# Substitutions in a nanobody modelled against ribonuclease P protein

The target was the ribonuclease P protein component from Eubacteriales.

Target sequence: MSKVLTLKKRKNFRQVYKYGFFVSNRLLVLYFLKNKENKKGHFGFVVSKKVGKAVVRNRLRRLLKEVCRLNEAIFPKDYNIVILARKGAAKESYHSLKMCLLKLSKNAQEKGGFNVN

Starting nanobody, numbered sequentially along the chain: QVQLVEYGGGSVQAGGYLRLSCVASGSTISIYAMGWYRQAPGKERELVASINQAGNTDYADSVKGRFTISRDNAKNTVYLQMNSLKPEDTAVYYCAALYITDYFEEYWGQGTQVTVSS

Predicted complex (target, then binder):
């Protein structure tokens, strides 16, 4: 079973939000930057300080990581993707966050001119 | 901590133009991704335009080709040039700054009203 690859270095996060494009709604901001080095992109998960204490933020980060792990097909494979969670995302269920990510990925496909097939 | 104040809102007839300014204080905008959002009555706030730290811009489809975002780091100011205005552009326009590290912080201005009449 494949694990979600995650961004490890601060410089890789900076590259994504410095050079990537983004889509957003009231819950999430998603940054996309094409990555050709290993063909499979990595995910970054960043949570707003306004979400709450570290326990709450870590739960949300884990939840978003799990949504992405179980639903990789809705994202382009050769992109590094940073998901920024706003305050409102903390109270959302797995299903709600999945639907939000699906819609935002569709918006990103239109904006970036790519398909996830 | 950055504070943002929007200027340049007002009333204009359809087909006209306005230039919004977002003046920042308390921190240099060079470390932030900057954006303009708008909120019409009864609707959710939506992203209109953004400009990242490298100067790369992005626009909502509804304003592409009509609006231009720019930044002047020396004046600590972000601009939104709005051309070919339509009644549908009527909204309160907000400036926002995103600072992203291991977590992110977002800062908002108080907004400026733009009204476009037929």
């Amino acid at each position: 079973m494949s694990k979600v690859l995650t961004l490890k270095k601060r410089k890789n996060f900076r590259q994504v939000y410095k050079y990537g494009f983004f889509v957003s709604n009231r819950l999430l901001v998603l940054y996309f930057l094409k990555n050709k080095e290993n063909k499979k992109g990595h995910f970054g998960f960043v949570v707003s300080k306004k979400v709450g204490k570290a326990v709450v933020r870590n739960r949300l980060r884990r939840l978003l990581k799990e949504v992405c792990r179980l639903n990789e097909a809705i994202f382009p494979k050769d992109y590094n993707i940073v998901i920024l969670a706003r305050k409102g995302a903390a109270k959302e269920s797995y299903h709600s966050l999945k639907m939000c990510l699906l819609k935002l990925s569709k918006n990103a496909q239109e904006k970036g001119g790519f398909n996830v097939n | 901590q950055v504070q943002l104040v929007e200027y340049g809102g007002g009333s204009v007839q359809a087909g006209g133009y306005l230039r919004l300014s977002c003046v920042a204080s308390g921190s240099t905008i060079s470390i932030y991704a900057m954006g303009w959002y708008r909120q019409a009555p009864g609707k959710e706030r939506e992203l209109v335009a953004s400009i990242n730290q490298a100067g790369n811009t992005d626009y909502a489809d509804s304003v592409k080709g009509r609006f231009t975002i720019s930044r002047d780091n020396a004046k600590n100011t972000v601009y939104l040039q709005m051309n070919s205005l339509k009644p549908e552009d009527t909204a309160v326009y907000y400036c926002a700054a995103l600072y992203i590290t291991d977590y992110f912080e977002e800062y908002w201005g108080q907004g400026t009203q733009v009204t476009v009449s037929s």

All structures were predicted, and every binding outcome was computed from them rather than measured.

## CDR3 and CDR2 contacts

Round 1 changed D to S at position 102 in CDR3, and the variant was predicted to bind about as well as the starting design. D102 only grazed target R10, V46 and R61, and serine stayed marginally near the last two. The acidic group apparently contributed little in this setting, and the starting design remained the parent.

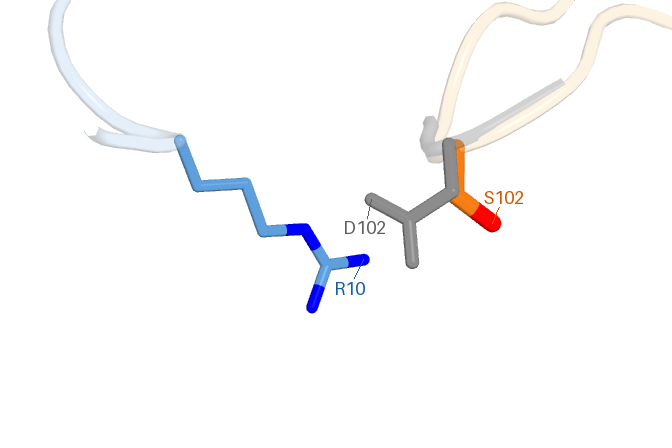
D to S at position 102 with target R10; close-ups show the old side chain in gray, the new one in orange and target residues in blue. The close-ups each come from a single predicted structure, whose polar contacts are dashed; the text goes by what most predictions agree on, which may be fewer bonds.

In round 2, F to R at position 104 was predicted to reduce affinity sharply, and was dropped. F104 had rested against target V46, V47, S48, L84, A85 and R86, with a backbone hydrogen bond to K49. The variant could not be placed reliably on the target. A positive charge probably suited neither the nonpolar side chains there nor the neighboring R86.

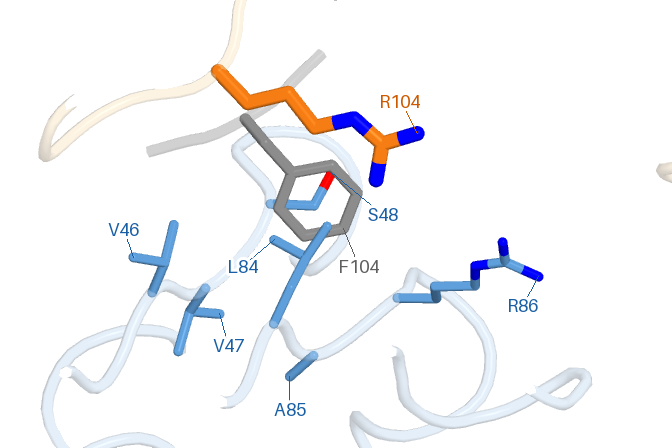
F to R at position 104 with target V46, V47, S48, L84, A85 and R86.

Round 3 introduced Q to V at position 53 in CDR2, which showed improved predicted binding and became the parent. Glutamine had scarcely reached target Y17 and K18, whereas valine packed against K18, plausibly using the lysine's hydrocarbon stem. Binder N52 and A54 gained hydrogen bonds to the backbone of target Y19 and K18, respectively. These gains seemingly outweighed losses that included the salt bridges from binder E44 to target R26 and binder E105 to target K49.

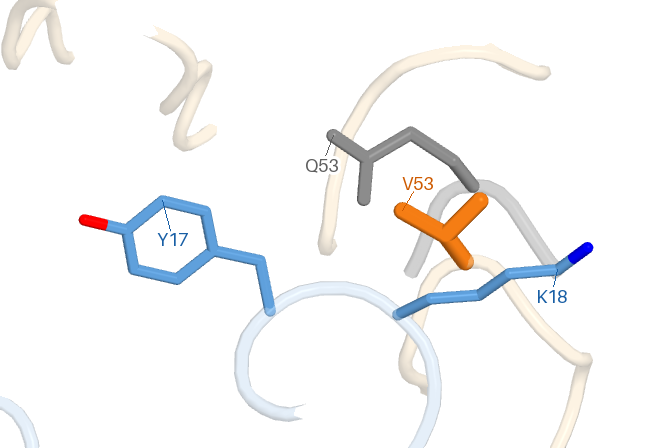
Q to V at position 53 with target Y17 and K18.

Round 4 combined T to S at position 101 with F to M at position 104. According to the prediction, the pair made the binder better at holding the target, and both were carried forward. T101 had brushed target R10 and Y17, while serine made no stable contact. Methionine kept the packing on target L84 and R86 and formed a backbone hydrogen bond with V47. Its flexibility may have let the loop settle against that strand, but neither substitution was tested alone.

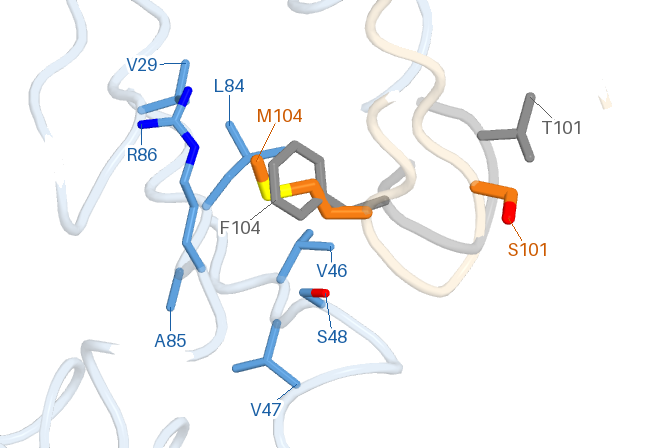
T to S at position 101 and F to M at position 104 with target V46, V47, S48, L84 and R86.

## The surface around target Y31

Introduced in round 5, I to L at position 100 was a setback for predicted binding and was not kept. Both isomers packed against target Y17, Y31, V46 and L84, so the contacts did not explain the difference. Isoleucine's branching near the backbone may have fitted this hydrophobic patch more closely.

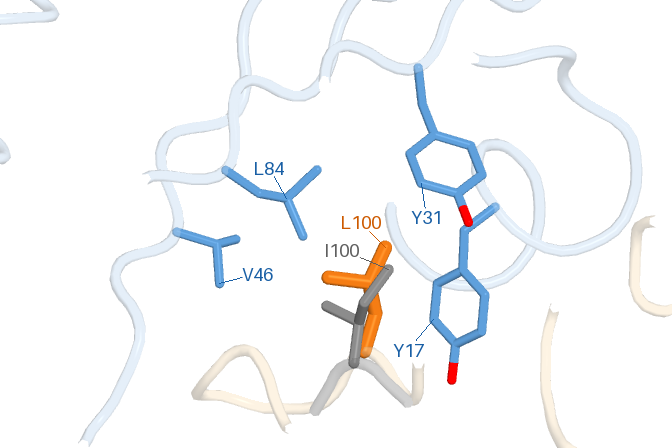
I to L at position 100 with target Y17, Y31, V46 and L84.

Round 6, A to Y at position 33 in CDR1, gave a large predicted regression from the parent and was discarded. Alanine had lain just within reach of target F22 and Y31, and the tyrosine variant yielded no dependable complex. There was probably too little room for another ring beside these aromatics.

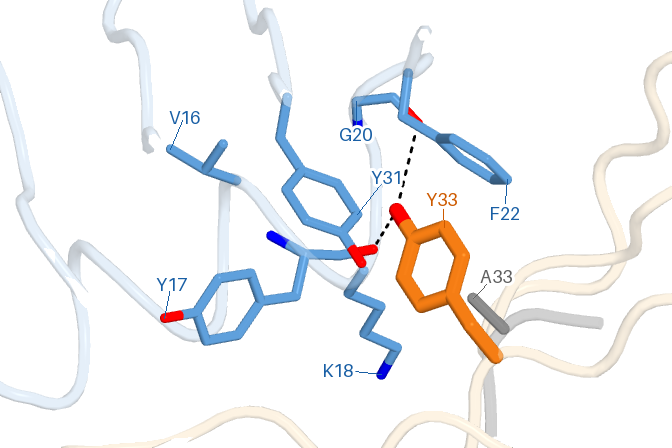
A to Y at position 33 with target Y17, F22 and Y31.

## Basic and hydrophobic neighbors of CDR3

Round 7 paired Y to R at position 103 with E to D at position 106. The variant was predicted to bind worse, and neither change was retained. Arginine preserved the tyrosine's packing on target K49 but brought a like charge close to R57. Aspartate kept the glutamate's salt bridge to target R86, lost its packing there, and added a salt bridge and hydrogen bond to target K50. Repulsion at position 103 was plausible, although this round could not separate the two effects.

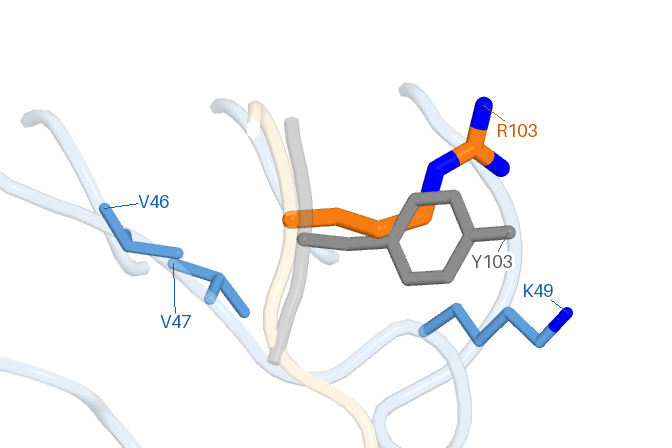
Y to R at position 103 with target V46, V47 and K49.

In round 8, I to N at position 100 was predicted to lower affinity greatly relative to the parent, which was kept. Asparagine still contacted target Y17, Y31 and L84, and even hydrogen-bonded to Y31, but no longer packed on V46. The new bond probably could not repay the cost of burying an amide in a hydrophobic patch.

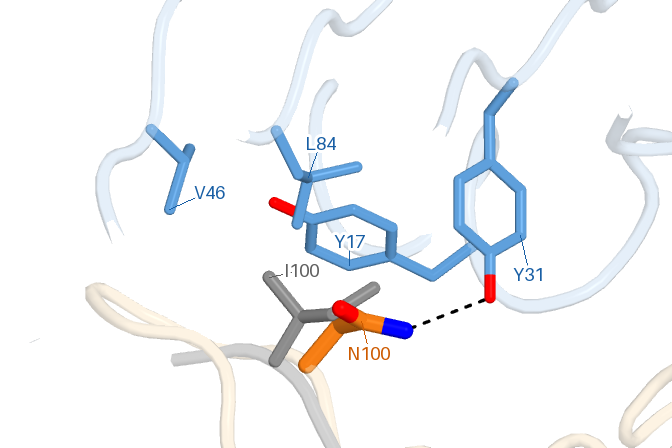
I to N at position 100 with target Y17, Y31, V46 and L84.

The round 9 variant, Y to V at position 103, showed reduced binding in the model and was set aside. Tyrosine had lain against target K49, while valine held no consistent contact, presumably because it was too short to reach the lysine.

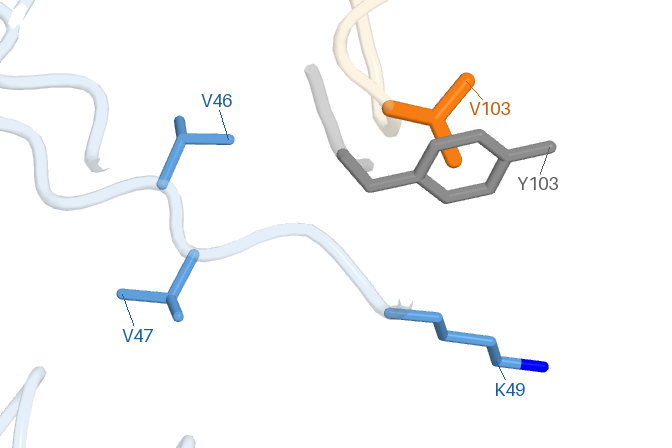
Y to V at position 103 with target V46, V47 and K49.

## The target's Y17 to F22 segment

Round 10 changed N to G at position 56 in CDR2. By the prediction, this made the binder much better at holding the target, and the variant became the parent. Asparagine had only skimmed target Y19, and glycine only skimmed F21.

The larger changes lay elsewhere. Binder Y59 gained a backbone hydrogen bond to target K111, and binder L98 gained one to Y17 along with packing on L84, although binder N52 lost its bond to the K18 backbone. Removing the side chain may have relieved crowding or eased the CDR2 turn, letting the whole binder sit better.

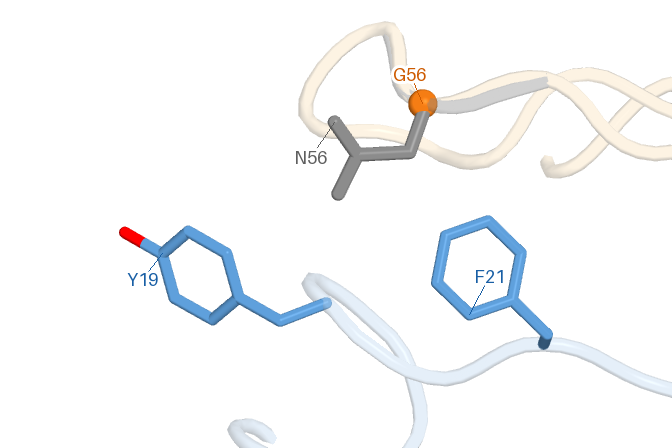
N to G at position 56 with target Y19 and F21.

Introduced in round 11, L to W at position 98 in CDR3 was a severe setback for predicted binding and was dropped. Leucine had packed on target Y31 and L84 while its backbone bonded to Y17. With tryptophan, no binding arrangement was modelled with confidence, suggesting that the indole was too bulky for the space.

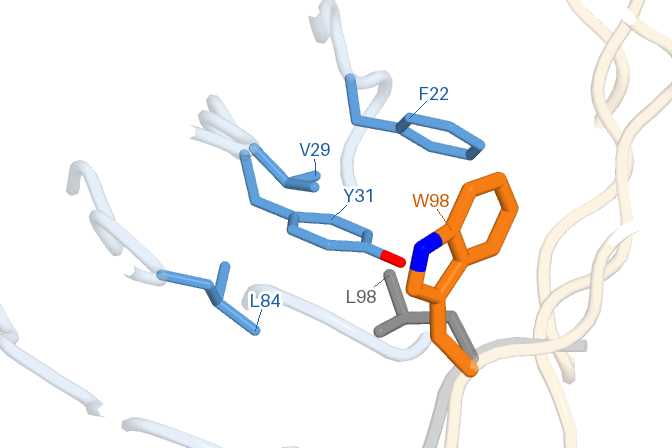
L to W at position 98 with target F22, V29, Y31 and L84.

## CDR3 beside target K49 and K50

Round 12, Y to H at position 103, was a predicted step down from the parent, so tyrosine stayed. In this parent, Y103 packed against both target K49 and R57. Histidine reached only K49, and binder M104 lost its backbone hydrogen bond with target V47. The larger ring probably spanned the basic side chains better and helped steady the loop.

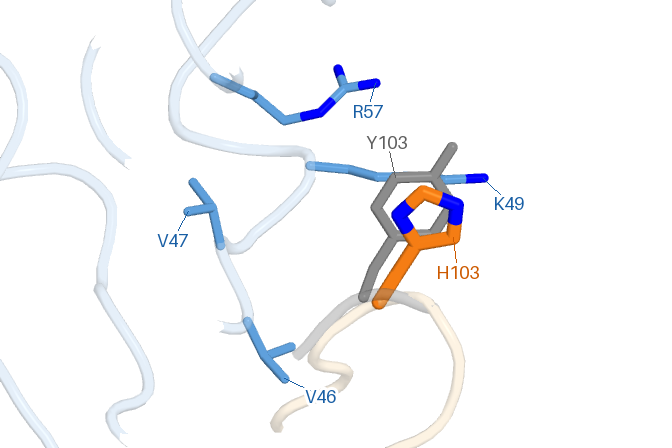
Y to H at position 103 with target V46, V47, K49 and R57.

Round 13 tested E to D at position 106 alone; the variant was predicted to bind far worse and was not retained. As in round 7, aspartate kept the salt bridge to target R86 and added bonds to target K50. However, binder I31 and V53 lost their contacts with target Y17, and binder D58 lost its packing on F21. The shorter side chain may have drawn the binder toward K50 at the expense of the other side of the interface.

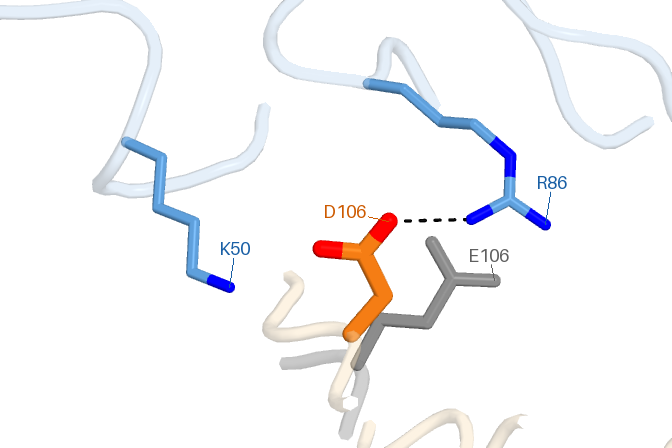
E to D at position 106 with target K50 and R86.

## CDR2 beside target F21 and F22

In round 14, S to A at position 50 was predicted to weaken affinity markedly, leaving the parent in place. Serine had packed against target F22, whereas alanine merely approached F21. The backbone hydrogen bonds from binder I31 and L98 to target Y17 disappeared, as did the packing of binder Y37 on target S24. The hydroxyl had no hydrogen bond to the target, so its role may have been to fill space or support the binder's own structure.

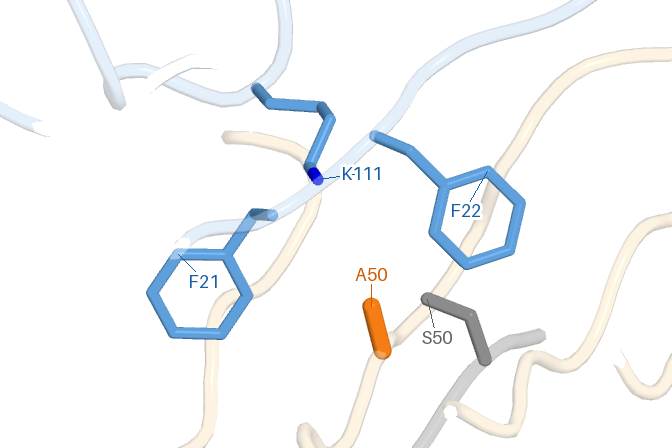
S to A at position 50 with target F21, F22 and K111.

The round 15 variant, G to A at position 56, showed essentially unchanged predicted binding, and glycine was retained. The added methyl group packed on target F21 without evident benefit. Together with round 10, this suggested that small size mattered here more than glycine's particular flexibility.

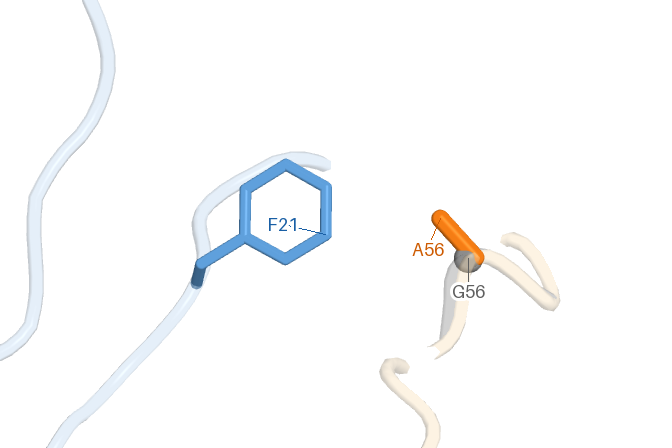
G to A at position 56 with target F21.

## CDR3 against target L84 and R86

Round 16 changed M to Y at position 104, which the prediction rated worse at holding the target, and methionine was kept. Tyrosine packed on target V46, S48 and L84 but lacked methionine's contact with R86 and backbone bond with V47. Binder L98 also lost its packing on target Y31 and L84, while gaining F22. The rigid ring may have unsettled the surrounding CDR3 contacts.

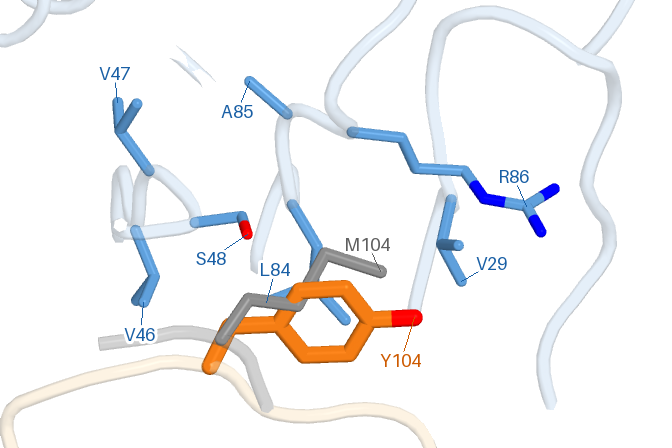
M to Y at position 104 with target V46, V47, S48, L84 and R86.

## The resulting design and the target's preferences

The best design came from round 10 and carried Q to V at position 53, N to G at position 56, T to S at position 101 and F to M at position 104. It had a confidently modelled interface and was predicted to bind far better than the starting nanobody.

Its sequence: QVQLVEYGGGSVQAGGYLRLSCVASGSTISIYAMGWYRQAPGKERELVASINVAGGTDYADSVKGRFTISRDNAKNTVYLQMNSLKPEDTAVYYCAALYISDYMEEYWGQGTQVTVSS

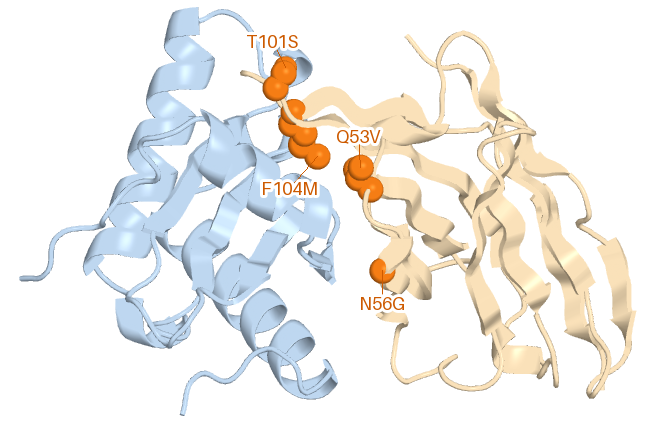
The whole final complex, with the target in pale blue, the binder in pale orange and side chains differing from the start as orange spheres.

The predictions favored a hydrophobic CDR3 core, with leucine at 98 and isoleucine at 100 against target Y17, Y31 and L84, and flexible methionine at 104 against L84 and R86. Beside this core, they favored tyrosine at 103 across target K49 and R57, and glutamate at 106 paired with R86. Along the target's Y17 to F22 segment, they favored compact binder residues: alanine at 33, serine at 50, valine at 53, and glycine or alanine at 56.

They disfavored large rings at 33 and 98, an amide or even leucine at 100, arginine or tyrosine at 104, smaller residues at 103 and a shorter acid at 106. Added hydrogen bonds or salt bridges did not ensure better predicted binding when packing elsewhere was lost.